The target is 3-hydroxyacyl-CoA dehydrogenase from an unclassified Pseudoclavibacter.

Target sequence: MSGQTSYPPNRSSQTSFERRLIQLFVAAQEVDAGVRPAEHLTRWVSDDVLMKIRVRSELAQQRHRLRRARPARPDVRVLRTLVRPTYDLSRVDCVVVFTKDGVRTQVATVVFGRSRERWLVEELAVL

Starting nanobody, numbered sequentially along the chain: EVQLVESGGGVVQPGRSLRLSCAASGFTISSYPMHWVRQAPGKGLEWIGNIERGGTTYYNPSLKSLVTISRDDSTNTLYLQMNSLRAEDTAIYYCARDLQTFEASKLYLSYWGKGTLVTVSS

Backbone model:
């Protein structure tokens, strides 16, 4: 059990941006765990982020092979998001508060940058 | 109009304590979840914690023993108490009002202050 009381239930409504943020974050955690191909994120993350998550995925898969263990889909639950666009709307800084596999509350930072007509994840880091 | 103004930042020595304030106007602070978030130079946002409408607080587990969030409803002010400051606590500190409305046109803009700089330096 974590040393902190569980974060309260999610809000009853979310923006379409928040839904996309949550979907991408959960998918990225699944890639990191080696249970989702990194290629599922190609259209949604920058090349730098894609390379980083592919490396983490490969390391996770290697650890599973060495331990002769099957990779398990992480139980990722997003509790809160905070979203801060820059004034010129060129960048969106995000906070994701979540739990993974019932472990205590964790925090991630996600940064979106503008690329042509879309937002791409330019940074994703669990703190 | 909704405004959040952080204050109390400055240069402090390692090991010292500091209390930051966030003066809210244009809304009643106890009616929304309120958050503290910081951003170190060159890094993304790091959530510190929040206070829910009912007064319950939740914290980033890596910071929970070092920080305390409180609220004074009579002055409409949010506080962040930070103890045992280290160089890695150097950052701009923001307060933010969590969004609780169902109106989608308002949801992409959590309300944020301009921030107050805390520099921890010997």
């Amino acid at each position: 059990m974590s040393g902190q009381t569980s974060y309260p239930p999610n809000r009853s409504s979310q923006t379409s941006f928040e839904r996309r943020l949550i979907q991408l974050f959960v998918a990225a955690q699944e890639v990191d765990a080696g249970v989702r191909p990194a290629e599922h994120l190609t259209r949604w993350v920058s090349d730098d982020v894609l390379m980083k998550i592919r490396v983490r995925s490969e390391l996770a898969q290697q650890r599973h092979r060495l331990r002769r263990a099957r990779p398990a889909r992480p139980d990722v639950r997003v509790l809160r998001t905070l979203v801060r666009p820059t004034y010129d709307l060129s960048r969106v800084d995000c906070v994701v508060v979540f739990t993974k596999d019932g472990v205590r509350t964790q925090v991630a930072t996600v940064v979106f940058g503008r690329s042509r007509e879309r937002w791409l994840v330019e940074e994703l880091a669990v703190l | 109009e909704v405004q959040l103004v952080e204050s109390g930042g400055g240069v402090v020595q390692p090991g010292r304590s500091l209390r930051l304030s966030c003066a809210a106007s244009g809304f009643t602070i106890s009616s929304y979840p309120m958050h503290w978030v910081r951003q170190a130079p060159g890094k993304g946002l790091e959530w510190i914690g929040n206070i829910e409408r009912g007064g319950t607080t939740y914290y980033n587990p890596s910071l929970k023993s070092l920080v305390t969030i409180s609220r004074d409803d009579s002055t409409n002010t949010l506080y962040l108490q930070m103890n045992s400051l280290r160089a890695e606590d150097t950052a701009i500190y923001y307060c933010a009002r969590d969004l609780q409305t169902f109106e989608a046109s308002k949801l992409y803009l959590s309300y944020w202050g301009k921030g107050t700089l805390v520099t921890v330096s010997s």

All structures and binding effects described here were computed rather than measured.

## Mutant 1: position 50

After the swap of N to I at position 50, predicted affinity was lower than for the starting design, which remained the baseline. The binder's N50, in CDR2, had no stable contact with the target, and the mutant could not be placed reliably, so contacts did not explain the loss.

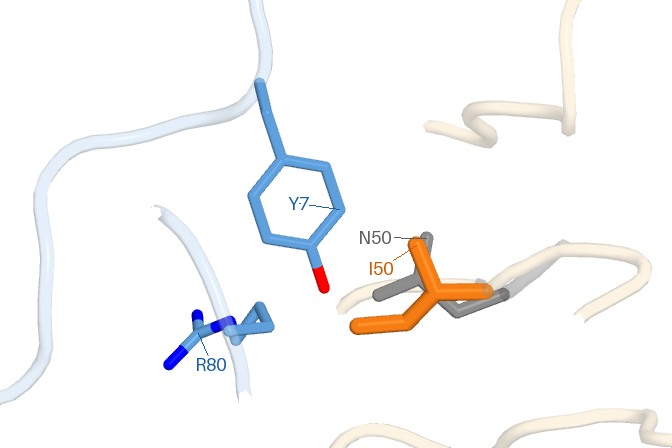
N to I at position 50, overlaid on the baseline pose, with the old side chain gray, the new one orange, and target Y7 and R80 blue. Here and below, any dashes link polar atoms that lie close in one sampled model; the discussion ignores those that don't recur across predictions.

## Mutant 2: position 99

With L to E at position 99, in CDR3, computed binding was worse. The leucine had made no lasting target contact, and the charged replacement gave no dependable pose, leaving the cause open.

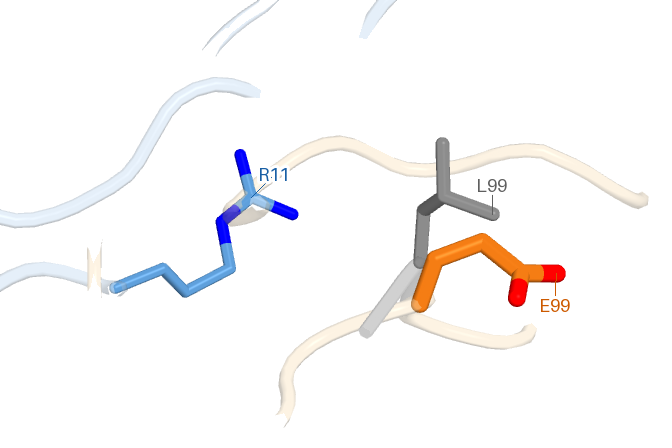
L to E at position 99, overlaid on the baseline pose, with target R11.

## Mutant 3: position 98

The model suggested that D to G at position 98 left affinity lower than before. This CDR3 aspartate had formed a salt bridge with target R80. Glycine offers no charge to pair with arginine, which may explain why the mutant found no convincing pose.

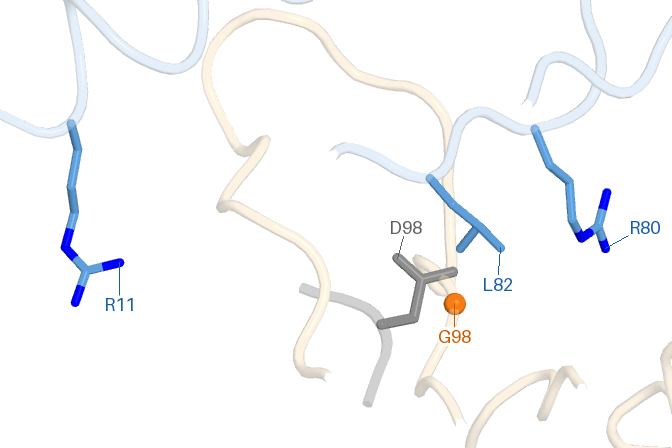
D to G at position 98, with target R11, R80 and L82.

## Mutant 4: position 102

In the modeled complex, F to G at position 102 tightened binding greatly, and this mutant became the baseline. F102, in CDR3, had lacked a steady partner, whereas the glycine backbone hydrogen-bonded to target S13. The pose shifted, bringing binder E52 and Y58 against target P9, and binder D98 against target R11. The gain plausibly came from engaging this N-terminal loop of the target.

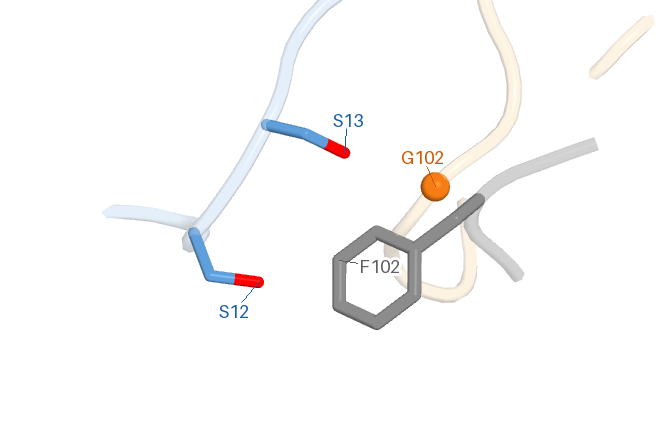
F to G at position 102, with target S12 and S13.

## Mutant 5: positions 99 and 102

Together, L to F at position 99 and G to F at position 102 seemed highly unfavorable to predicted binding. In the baseline, L99 rested against target R11 and G102 bonded to target S13; the mutant had no reliable pose. Restoring F102 undid the previous swap, although its cost could not be separated from that of F99.

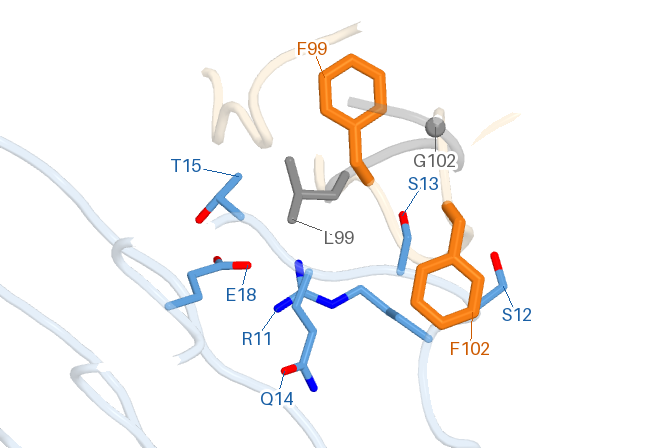
L to F at position 99 and G to F at position 102, overlaid on the baseline pose, with target R11 through T15.

## Mutant 6: positions 35 and 107

Swapping H to F at position 35 and L to W at position 107 sharply weakened modeled binding. H35 in CDR1 had lain against target L82, and L107 in CDR3 against target F17. The larger rings may have fitted poorly, but the mutant's placement was uncertain and neither swap was tested alone.

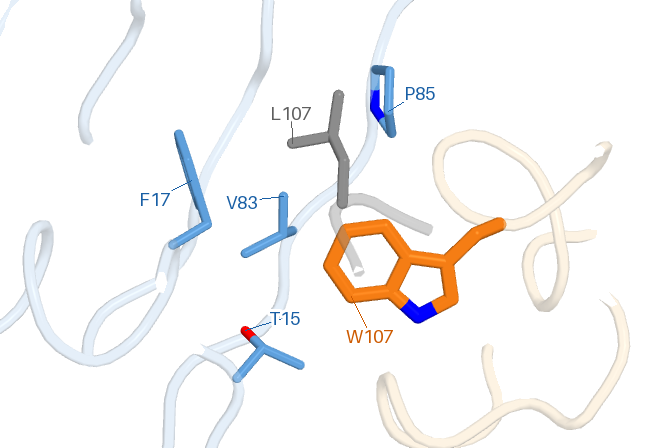
L to W at position 107, overlaid on the baseline pose, with target T15, F17, V83 and P85.

## Mutant 7: positions 101 and 107

After T to S at position 101 and L to G at position 107, predicted affinity was higher, and both CDR3 swaps joined G102 in the baseline. Where T101 had only leaned on target S12, serine made a hydrogen bond. G107 gave up the contact with target F17, while binder A104 settled against target S13, Q14 and T15. Binder D98 lost its packing against target R11 but held it in a salt bridge. The smaller residues perhaps let the two loops fit together better, though neither could be credited alone.

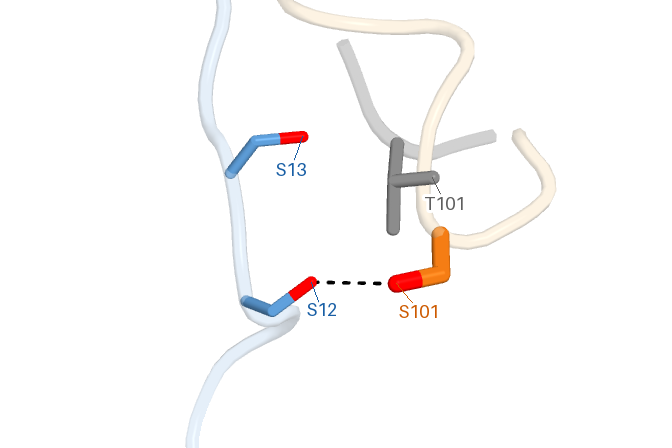
T to S at position 101, with target S12 and S13.

## Mutant 8: positions 98 and 99

With D to P at position 98 and L to V at position 99, computed binding was far worse. Proline lost the salt bridges to target R11 and R80, and valine, no longer against R11, merely grazed target S13 and E18. New packing elsewhere on target R80 and L82 apparently could not compensate, and framework contacts with target V107, T109 and L127 also disappeared.

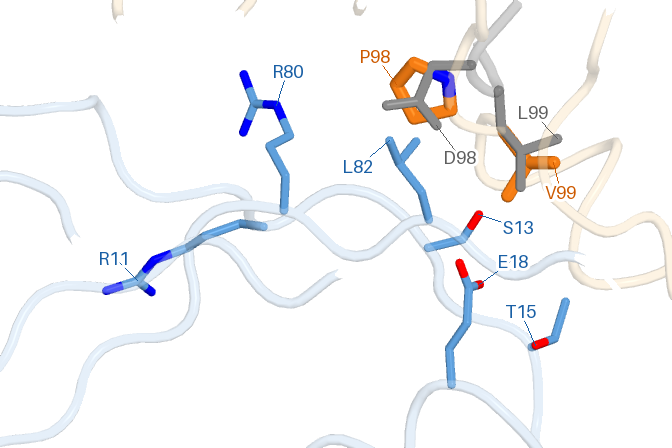
D to P at position 98 and L to V at position 99, with target R11, S13, E18 and R80.

## Mutant 9: positions 98 and 99

The model suggested that D to Y at position 98 with L to D at position 99 left affinity much lower. No trustworthy pose emerged. An acid one position along apparently could not replace D98's bridges to target R11 and R80 together with L99's packing against R11.

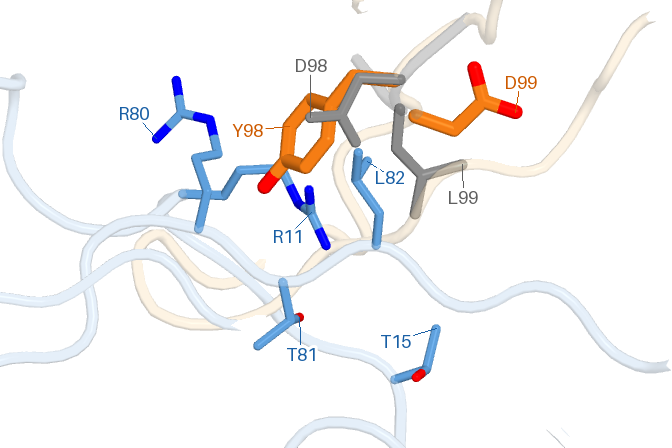
D to Y at position 98 and L to D at position 99, overlaid on the baseline pose, with target R11 and R80.

## Mutant 10: position 52

Relative to the baseline, E to M at position 52 greatly loosened modeled binding. The CDR2 glutamate had formed a salt bridge with target R80, which methionine only brushed. The pose moved, separating binder Y58 from target Y7, and binder A104 from target S13 and Q14. Since methionine has similar reach, the missing charge was the likely cause.

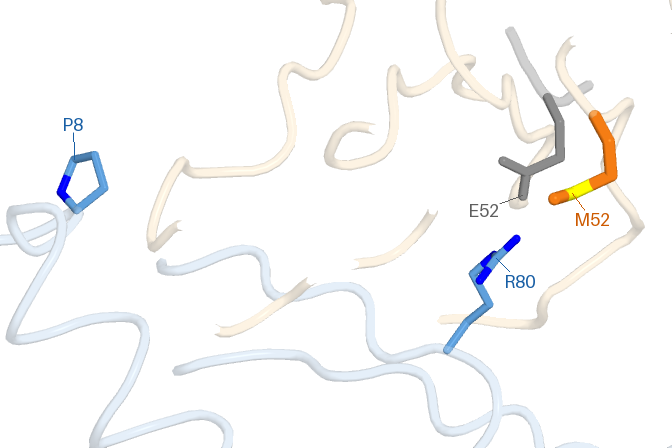
E to M at position 52, with target P8 and R80.

## Mutant 11: position 99

On its own, L to S at position 99 appeared very unfavorable to predicted binding. Leucine had packed against target R11, whereas serine scarcely reached target S12. Binder A104 left target S13 and Q14, and binder S110 lost its hydrogen bond to the backbone of target V83. Leucine probably supplied a nonpolar surface for the long arginine side chain that serine could not.

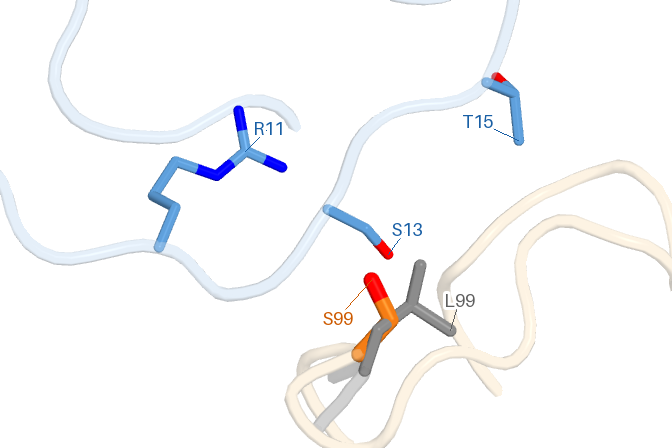
L to S at position 99, with target R11, S13 and T15.

## Mutant 12: position 98

Swapping D to M at position 98 severely weakened computed binding. Methionine still lay against target R80, as binder H35 now did, but the salt bridges to target R11 and R80 were gone, along with binder S110's bond to target V83. Packing seemed a poor substitute for charge pairing.

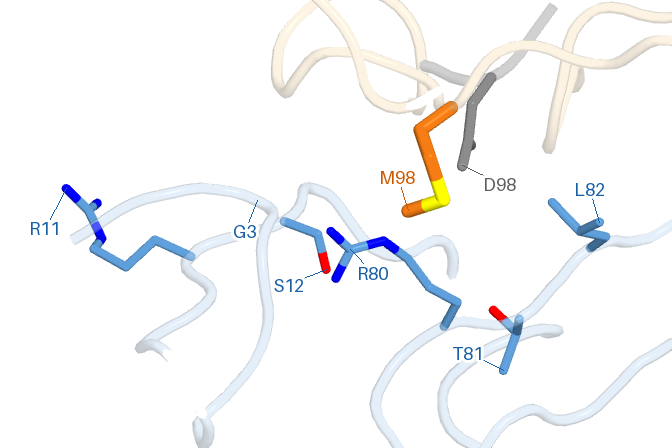
D to M at position 98, with target R11, R80 and L82.

## Mutant 13: position 102

After G to Y at position 102, predicted affinity was about the same, and the baseline kept glycine. G102 by now only skimmed target S13, and tyrosine found no steady partner. Binder L99 and S101 gained backbone-mediated hydrogen bonds with target R11 and S12, perhaps offsetting binder A104's lost contact with target T15. Bulk alone therefore seemed insufficient to explain phenylalanine's poor showing in earlier backgrounds.

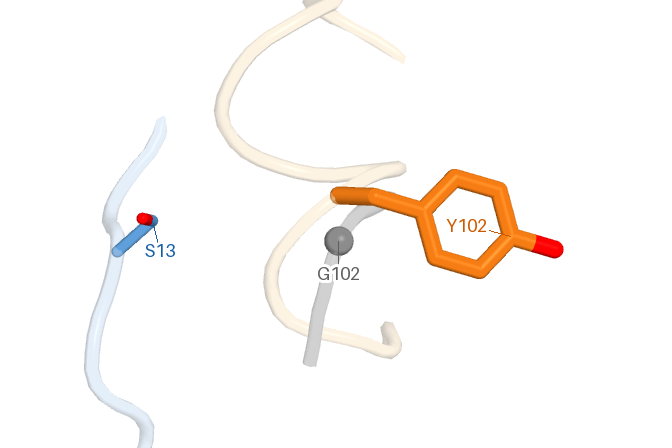
G to Y at position 102, with target S13.

## Mutant 14: positions 99 and 101

With L to F at position 99 and S to L at position 101, modeled binding was much worse. Neither new residue held the target, so the packing against its R11 and the hydrogen bond to its S12 vanished as the pose shifted. Leucine lacks serine's hydroxyl, and phenylalanine may have had the wrong shape, but their shares were unresolved.

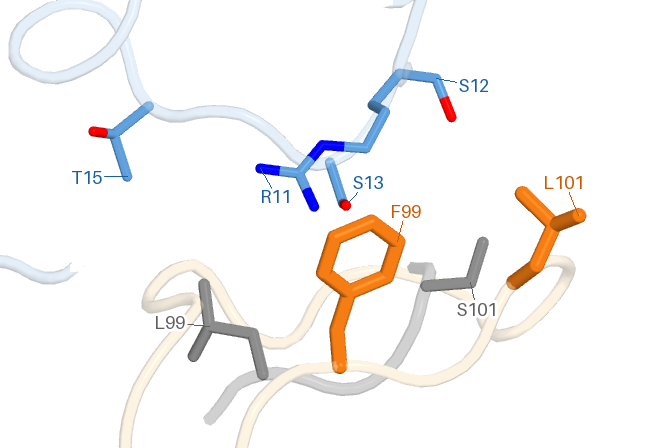
L to F at position 99 and S to L at position 101, with target R11, S12, S13 and T15.

## Mutant 15: positions 58 and 102

The model indicated that Y to L at position 58 with G to S at position 102 left affinity lower. The broad ring of Y58, in CDR2, had covered target S6, Y7 and P8; leucine met target T105 instead. S102 lost glycine's faint contact with target S13, and in the altered pose binder Q39 no longer bonded to target R84. Losing the ring may have mattered, though that swap was not isolated.

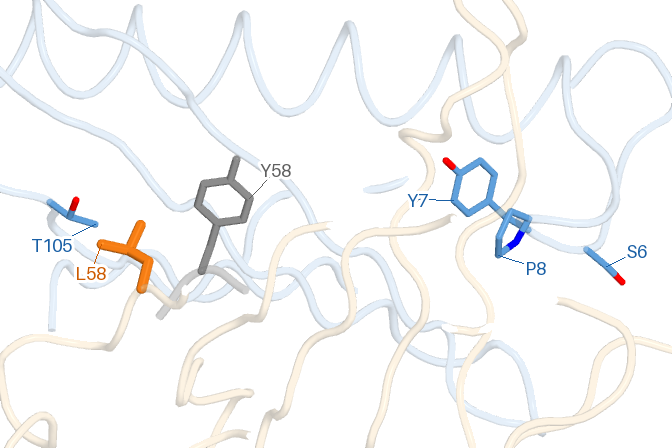
Y to L at position 58, with target S6, Y7, P8 and T105.

## Mutant 16: positions 98 and 101

The modeled complex suggested that D to L at position 98 with S to T at position 101 loosened binding greatly. Leucine rested on target L82 instead of bridging R11 and R80, and threonine only brushed target S12 and S13 without the hydrogen bond. Either loss of polar pairing could have contributed.

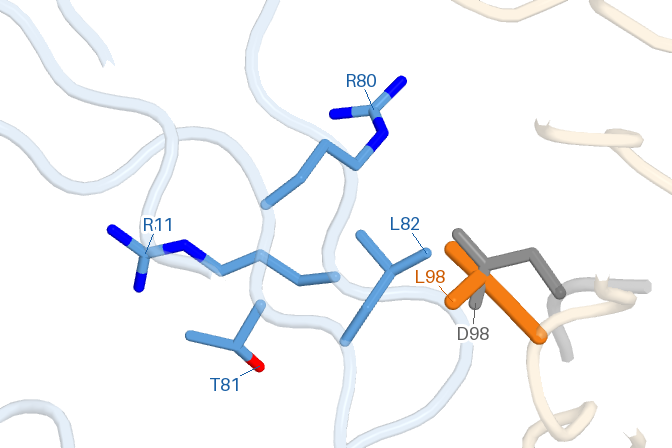
D to L at position 98, with target R11, R80, T81 and L82.

## What the predictions favored

Mutant 7 was best overall, with predicted binding far better than the start. It carried T to S at position 101, F to G at position 102 and L to G at position 107.

Its sequence: EVQLVESGGGVVQPGRSLRLSCAASGFTISSYPMHWVRQAPGKGLEWIGNIERGGTTYYNPSLKSLVTISRDDSTNTLYLQMNSLRAEDTAIYYCARDLQSGEASKGYLSYWGKGTLVTVSS

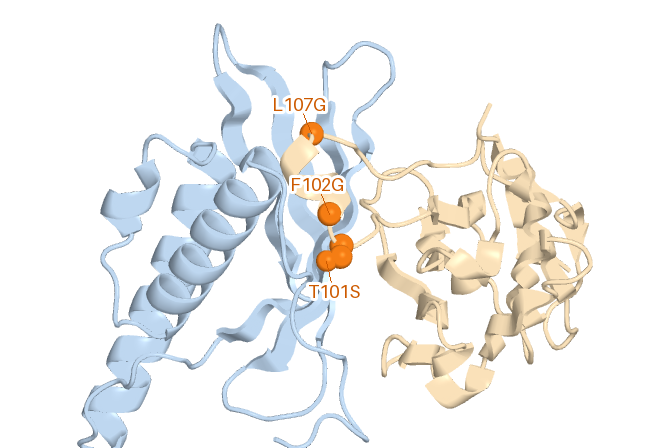
The whole final complex, with the target pale blue, the binder pale orange and side chains differing from the start as orange spheres.

Much of the modeled interface lay between the binder's framework and the target's strands. Nonpolar binder L45, W47 and W112 covered a patch including target L82, V83, V95, V97 and V107, while binder Q39 and Y94 hydrogen-bonded to target R84. These framework positions were never varied, so their importance was inferred from contacts alone.

In the binder's loops, the predictions favored acids at positions 52 and 98, both facing target R80 and the latter also R11, with leucine at 99 to lie against R11. Less firmly, because the evidence came from paired swaps, they favored an aromatic ring at 58, serine at 101 and glycine at 107. Glycine suited position 102, although tyrosine was tolerated in the final background. Above all, they argued against neutralizing either acid or replacing L99, even when new packing appeared elsewhere.